The starting design is a nanobody that sits against a thioredoxin domain-containing protein from a viral metagenome, making contact mainly through its CDR3 loop, with support from CDR1, CDR2 and the framework. Structures and binding changes alike come from computation, and nothing here was measured in the lab.

Target: MPALPLLTELRDRAHFAEVLQKNPGLFIVKFGAEWCGPCKKIEGLVHEWFEQTNEKVQCAVIDVDEAFDVYAFLKSKKMVNGIPAILCYEKGNINYVPNDVVIGADPEQVGAFFTRCLSKVM

Starting nanobody: QVQLQESGGGLVQAGGSLRLSCAASGSSGPIMKRGWYRQAPGKQRELLASITSDGTKKYADSVKDRFTISRDNAKNTVYLQINSLKPEDTAVYYCNSWHQISPYLPVAYWGQGTQVTVSS

A model of the two together, with the target as the first chain:
Amino acid sequence: MPALPLLTELRDRAHFAEVLQKNPGLFIVKFGAEWCGPCKKIEGLVHEWFEQTNEKVQCAVIDVDEAFDVYAFLKSKKMVNGIPAILCYEKGNINYVPNDVVIGADPEQVGAFFTRCLSKVM
Amino acid sequence: QVQLQESGGGLVQAGGSLRLSCAASGSSGPIMKRGWYRQAPGKQRELLASITSDGTKKYADSVKDRFTISRDNAKNTVYLQINSLKPEDTAVYYCNSWHQISPYLPVAYWGQGTQVTVSS
């Protein structure tokens, strides 16, 4: 099955709330930046995981310099504390608190995160 | 831990200039990027200018003709020169600094902000 089109923009908190309400099964969002070396190290691994998703998974790759409002809000709520940060929201969760998260670029931890999340819909 | 202190804000007439400073103290991992942001009342905080560790500078389109970011690595300080100021530039100006605190994790530190008020 083809994956859903990747989201590359979360304009503000209202848009974030809209995406959560339209969640088809899982919403998985990665926060990073082009200047972030650790983000670059896992870019290929994350892309390979996203390619394996089905139509029940909405994926997003978001630059914190472009989506500052959403990232700053999540940081103020202590949901994230650096980049890369990958958050998973299950359908029905309209709260900013993710169902699962991985912070940082450890490939084993990133792989384990995707394994946990995708088991819920695949 | 890194502490950032902004200075150089104040009241200035339209058409004027200010130089904002952001001095860093404390220690953490290598600096990856430093930036200047502003937040006007009722608005989202917006990125104005950044400088990466290799010296690459980027500017928001709204300010690129009037604002200049620079740094003095010996003083651990980043500057924002803000020229041709307009009343709409009135905001709190913040600096930040992204540090790689481990091989896997860049994190950001923020200053408390400095008020810039532009009168007509």

Numbering runs sequentially along each chain, not by an antibody scheme. In CDR3, Trp98 rests against target Trp35, Val64, Tyr71 and Ile83, while Tyr104 and Pro106 form backbone hydrogen bonds with target Ala105 and Ile83, respectively. CDR1's Lys33 pairs with target Asp65, and framework Tyr37, Arg45 and Trp110 gather around target Phe68. Every replacement is made in the nanobody, on the baseline: the best design so far, initially this one.

Problem: What does p.Tyr104Asp/p.Val107Glu do in CDR3?

Solution: It comes out behind in the prediction. Tyr104 lay along target Ala105, Asp106 and Pro107; Asp104 gives up that packing and the backbone bond, touching target Pro38 instead. Glu107 meets target Asn81 as valine did. The lost anchoring at 104 is a plausible cost.

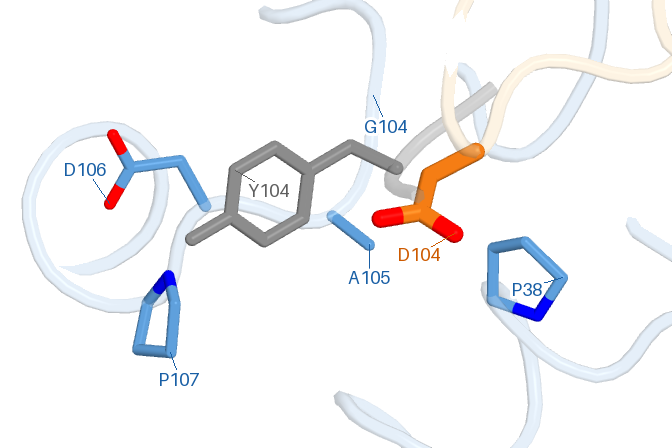
Replacement p.Tyr104Asp near target Pro38 and Ala105, with the old side chain gray, the new one orange and target residues blue. These views use one predicted model apiece and draw its polar contacts as dashes; the discussion ignores those that don't recur across predictions.

Problem: How does p.Met32Tyr/p.Lys58Tyr/p.Pro103Leu, spanning all three CDRs, fare?

Solution: It is predicted to be very damaging, and no reliable complex emerges. Met32 touched target Trp35 and Cys36, Lys58 paired with target Glu34, and Pro103 grazed target Pro38 and Lys41. Added bulk, lost charge or a looser loop could each contribute.

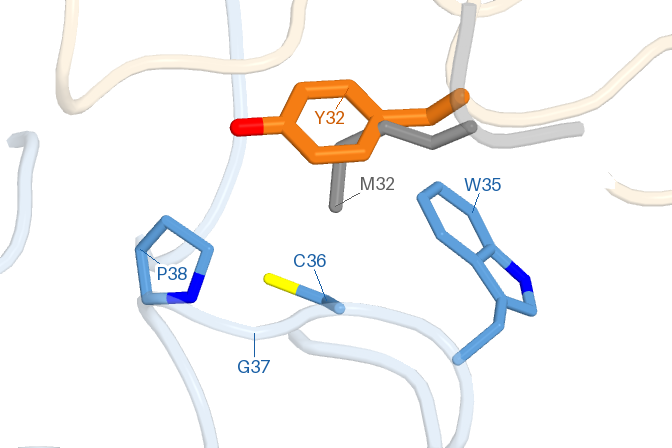
Replacement p.Met32Tyr beside target Trp35 and Cys36.

Problem: What follows from p.Trp98Tyr/p.Pro103Thr in CDR3?

Solution: The predicted effect is strongly negative, with the nanobody's placement uncertain. Tyrosine's smaller ring may underfill the hydrophobic patch that Trp98 covers, though losing proline's rigidity could also matter.

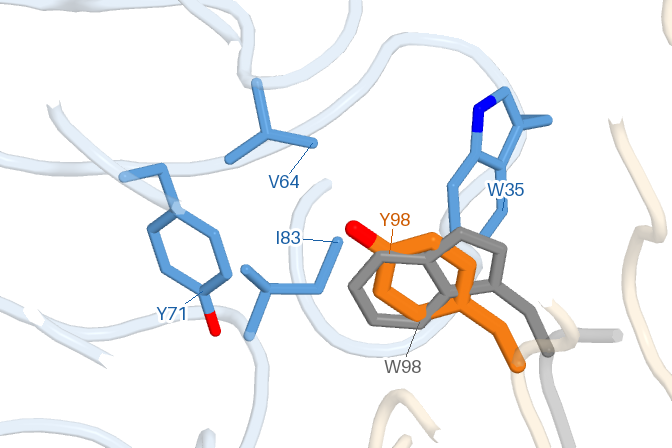
Replacement p.Trp98Tyr among target Trp35, Val64, Tyr71 and Ile83.

Problem: How does p.Lys33Tyr/p.Tyr104Ser/p.Leu105Phe compare with the baseline?

Solution: It is a much poorer predicted binder, without a dependable docking position. It removes the charge facing target Asp65 and the ring at 104, and enlarges Leu105, which fitted against target Gly82 and Ile103. These effects cannot be separated.

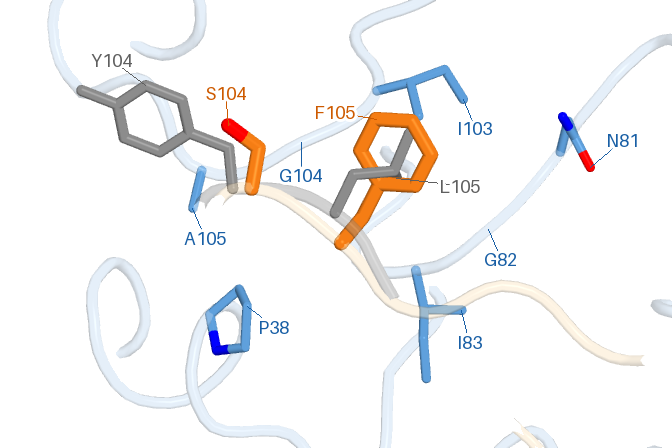
Replacements p.Leu105Phe and p.Tyr104Ser near target Gly82, Ile103 and Ala105.

Problem: What happens with p.Met32Ile/p.Tyr104Asp?

Solution: This design is predicted to be damaging. Ile32 keeps target Trp35 but misses Cys36. Asp104 forms a salt bridge with target Lys41 and still touches Ala105, but the backbone bond is gone. The charge pair apparently does not cover the losses.

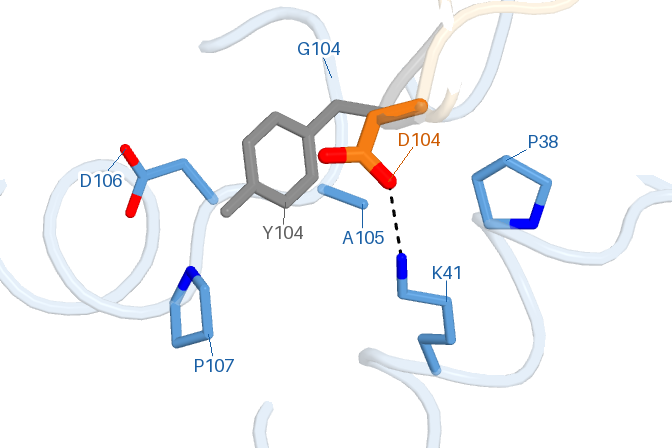
Replacement p.Tyr104Asp near target Lys41 and Ala105.

Problem: What is the effect of p.Tyr104Ser/p.Val107Tyr in CDR3?

Solution: The design falls far behind in the prediction and finds no convincing fit. Serine offers little of Tyr104's packing surface, and a ring at 107 may crowd target Asn81, where valine sat.

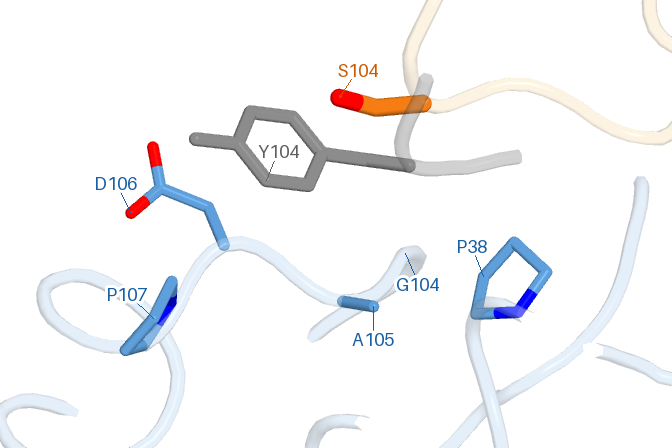
Replacement p.Tyr104Ser, overlaid on the baseline's pose, near target Ala105, Asp106 and Pro107.

Problem: Where does p.Gln100Arg/p.Tyr104Asn/p.Leu105Ile stand?

Solution: Its predicted effect is negative. Arg100 loses glutamine's contact with target Pro38, and Asn104 only brushes that proline, without the backbone bond. Ile105 moves from target Gly82 and Ile103 to Pro38 and Gly104, suggesting that CDR3 has shifted.

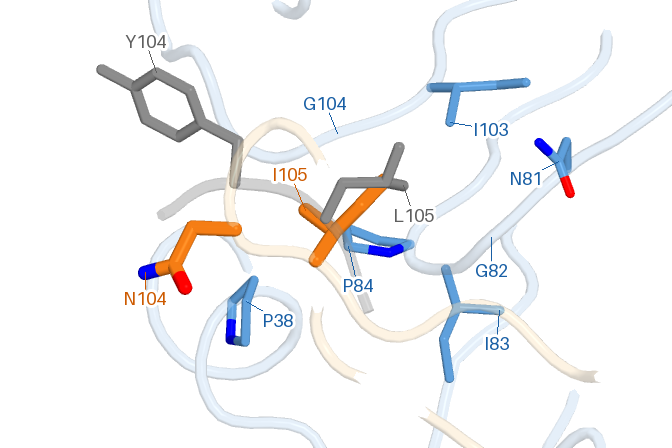
Replacements p.Leu105Ile and p.Tyr104Asn near target Pro38, Ile103 and Gly104.

Problem: What does p.Thr52Ser/p.Tyr104Lys/p.Leu105Phe bring?

Solution: A much poorer predicted binder results, with no settled arrangement. CDR2's Thr52 only skimmed target Trp35, so the CDR3 replacements are likelier causes. Lys104 may be repelled by target Lys41, and Phe105 may be too bulky for leucine's place.

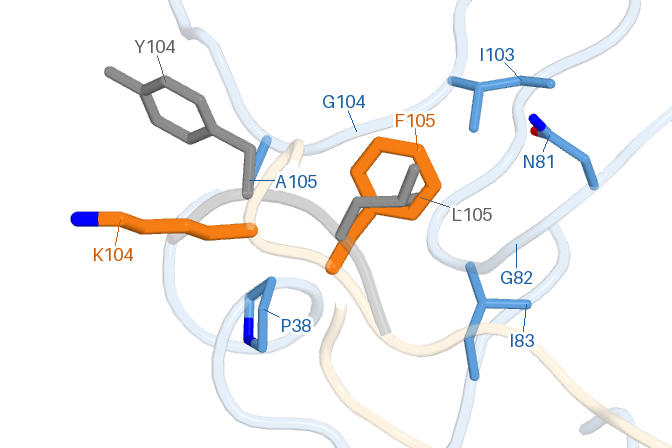
Replacements p.Leu105Phe and p.Tyr104Lys near target Gly82, Ile103 and Ala105.

Problem: How does the interface respond to p.Trp98Gln/p.Tyr104Phe?

Solution: The pair is predicted to be severely damaging, leaving the binding mode unclear. Phe104 drops only a hydroxyl, whereas Gln98 puts a polar amide where a broad ring met the target's hydrophobic patch. Position 98 is the stronger suspect.

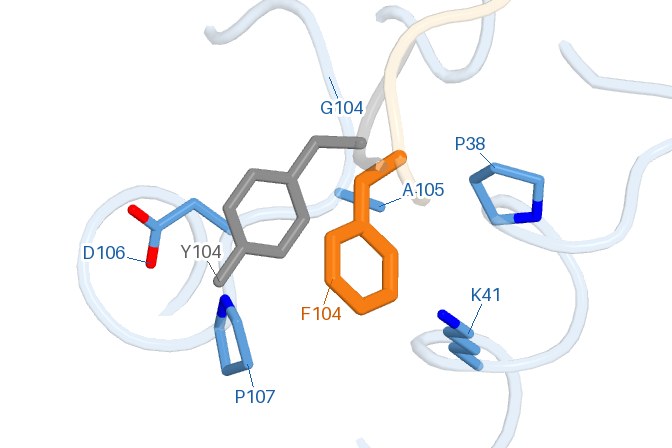
Replacement p.Tyr104Phe, overlaid on the baseline's pose, near target Ala105, Asp106 and Pro107.

Problem: What comes of p.Gln100Asn/p.Val107Lys in CDR3?

Solution: It comes out far behind in the prediction, and the complex cannot be placed reliably. The shorter Asn100 may not reach target Pro38, and Lys107 brings a long, positive side chain to valine's spot by target Asn81.

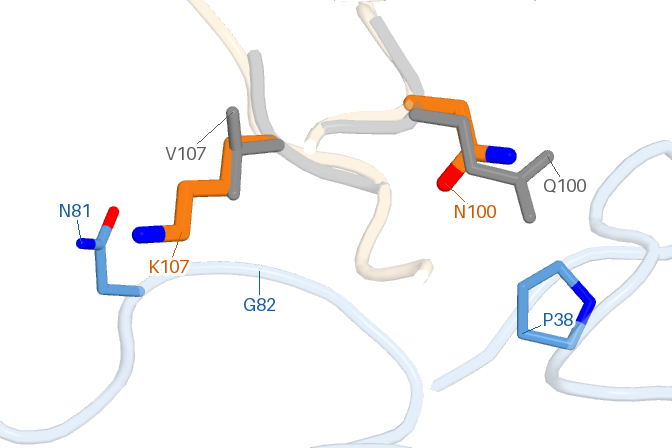
Replacements p.Val107Lys and p.Gln100Asn near target Asn81 and Pro38.

Problem: How does p.Tyr104Asp/p.Val107Glu/p.Ala108Asp perform?

Solution: It is predicted to be advantageous and becomes the baseline. Ala108 hardly reached target Lys75; Asp108 forms a salt bridge and a backbone hydrogen bond with it, and also hydrogen-bonds to target Tyr71. Asp104 pairs with target Lys41 while keeping the backbone bond to Ala105, and Glu107 makes only glancing contact. This design differs from the first one tried solely by p.Ala108Asp, so that replacement earns the credit in this background, probably by fastening CDR3 to the target helix.

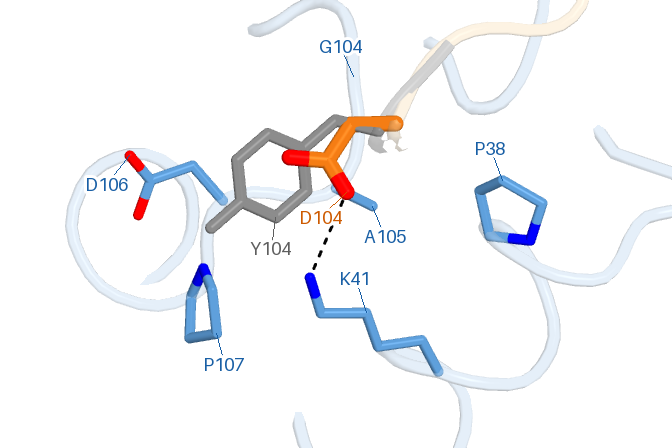
Replacement p.Tyr104Asp near target Pro38, Lys41 and Ala105.

Problem: What does p.Trp98Leu/p.Asp104Trp do to this baseline?

Solution: The predicted effect is sharply negative, with no trustworthy pose. Leucine is hydrophobic but much smaller than Trp98, and Trp104 cannot form the salt bridge to target Lys41. Either could be responsible.

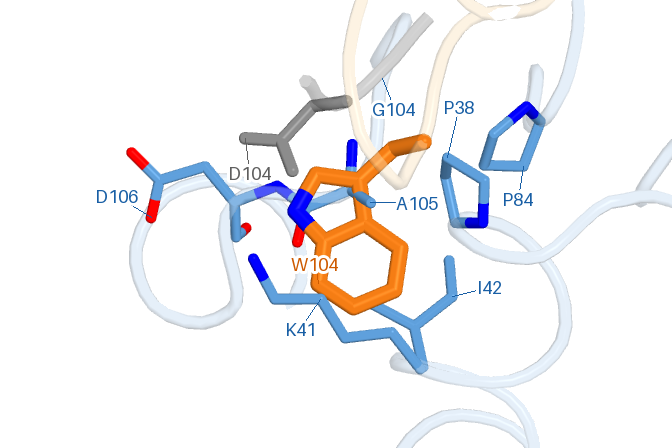
Replacement p.Asp104Trp, overlaid on the baseline's pose, near target Lys41 and Ala105.

Problem: What about p.Gly29Leu/p.His99Tyr/p.Ser102Thr, in CDR1 and CDR3?

Solution: This is a far poorer predicted binder whose docking is unresolved. None of the original residues touches the target steadily, so contacts do not explain it. Altered loop shape is one possibility.

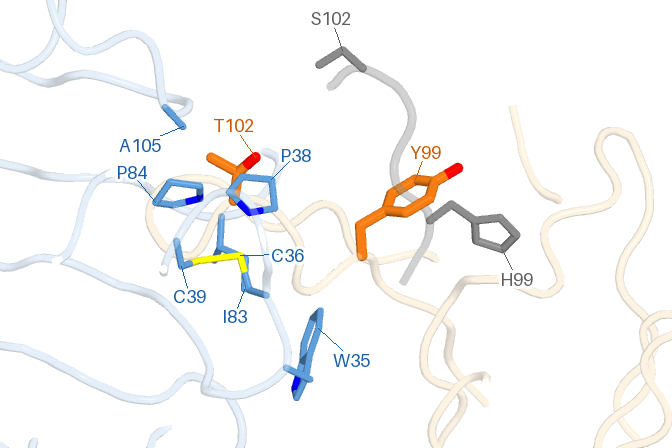
Replacements p.Ser102Thr and p.His99Tyr, overlaid on the baseline's pose, with target Trp35, Cys36 and Pro38.

Problem: How does p.Gly29Leu/p.Met32Ile/p.Asp104Tyr turn out?

Solution: It is predicted to be highly damaging. Leu29 stays clear of the target, and Ile32 touches target Trp35 as methionine did. Tyr104 keeps the backbone bond but forfeits the salt bridge to target Lys41, and Pro106 loses its packing on target Ile83. These losses may contribute, as may removing a flexible glycine from CDR1.

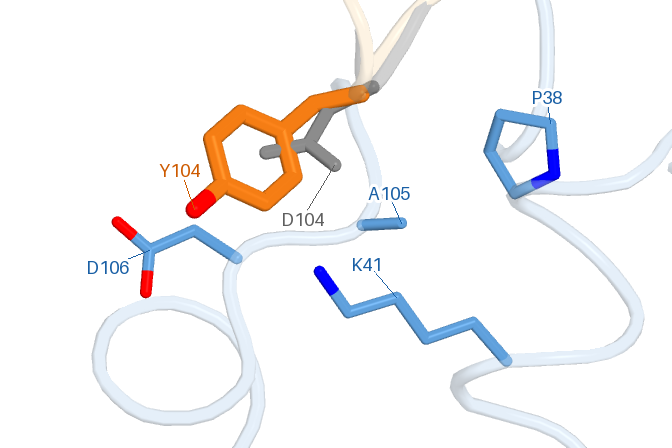
Replacement p.Asp104Tyr near target Lys41, Ala105 and Asp106.

Problem: What is the result of p.Ser102Thr/p.Pro106Leu in CDR3?

Solution: It comes out far ahead in the prediction and becomes the baseline. Leu106 retains proline's contacts with target Cys36 and Pro38 and the backbone bond to Ile83, while trading packing on Ile83 for Trp35. Gln100 regains target Pro38, although Met32 leaves target Trp35. Position 102 has no steady contact before or after, so leucine's longer hydrophobic reach is the likelier cause, but neither replacement was tried alone.

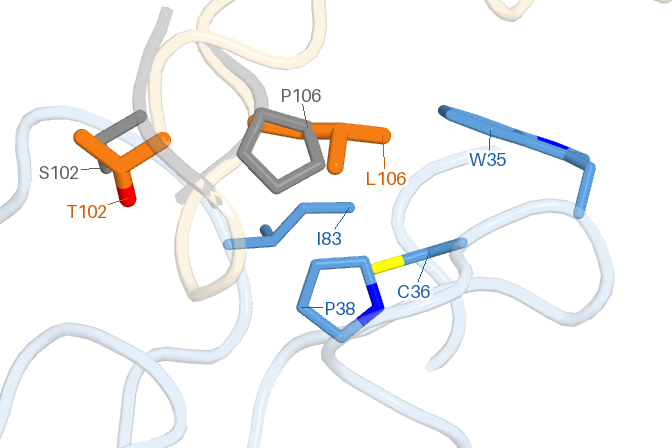
Replacements p.Pro106Leu and p.Ser102Thr with target Trp35, Cys36, Pro38 and Ile83.

Problem: How does p.Trp98Tyr/p.Pro103Ala/p.Asp108Leu compare?

Solution: The predicted effect is heavily negative. Tyr98 keeps target Trp35 and Ile83 but misses Val64 and Tyr71. Leu108 rests against target Tyr71 and Lys75, yet cannot supply aspartate's side-chain hydrogen bond or salt bridge. Ala103 grazes target Pro38 as proline did, so the losses at 98 and 108 probably dominate.

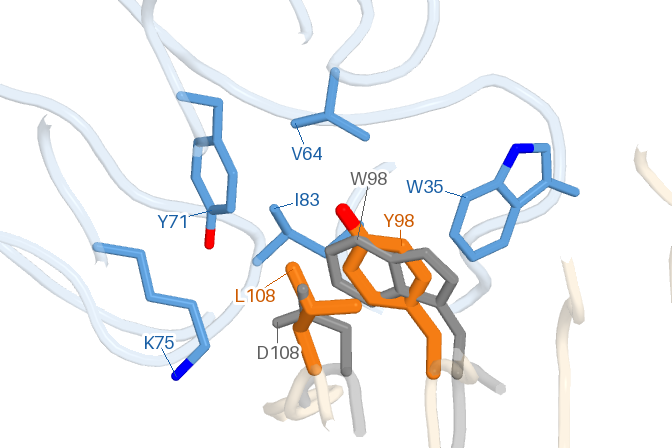
Replacements p.Trp98Tyr and p.Asp108Leu near target Trp35, Val64, Tyr71 and Lys75.

The best design overall carries p.Ser102Thr/p.Tyr104Asp/p.Pro106Leu/p.Val107Glu/p.Ala108Asp. It is a far better predicted binder than the start, with a confidently modelled interface.

Final nanobody: QVQLQESGGGLVQAGGSLRLSCAASGSSGPIMKRGWYRQAPGKQRELLASITSDGTKKYADSVKDRFTISRDNAKNTVYLQINSLKPEDTAVYYCNSWHQITPDLLEDYWGQGTQVTVSS

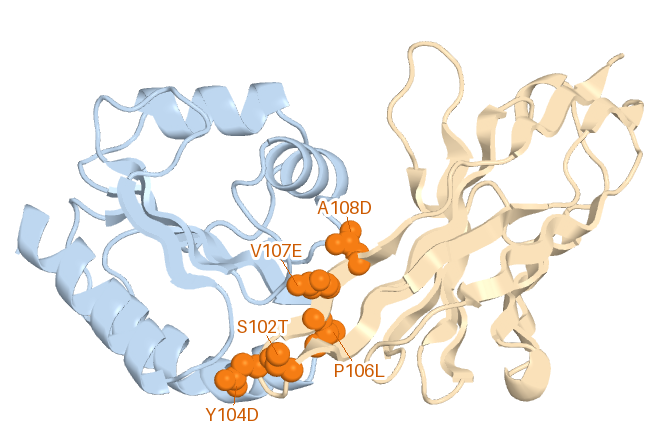
The whole final complex, with the target pale blue, the nanobody pale orange and side chains that differ from the start as orange spheres.

For this target, the predictions favor a hydrophobic CDR3 center flanked by acidic side chains. Trp98 covers the patch around target Trp35 and Val64, Leu105 meets target Ile83 and Ile103, and Leu106 lies against target Trp35, Cys36 and Pro38. Asp108, facing target Lys75 and Tyr71, is the best-supported single replacement. Asp104 complements target Lys41, but appears in improved designs only alongside Glu107 and Asp108. The favored designs also preserve the backbone bonds from 104 and 106, Lys33's pairing with target Asp65, and the framework packing around target Phe68.

The predictions argue against smaller side chains at 98, phenylalanine at 105, lysine at 104 or 107, and removing either aspartate once both are in place. They also suggest caution at Gly29 and Pro103, despite little or no target contact there. All these warnings come from combined replacements, so they are weaker evidence about any one position.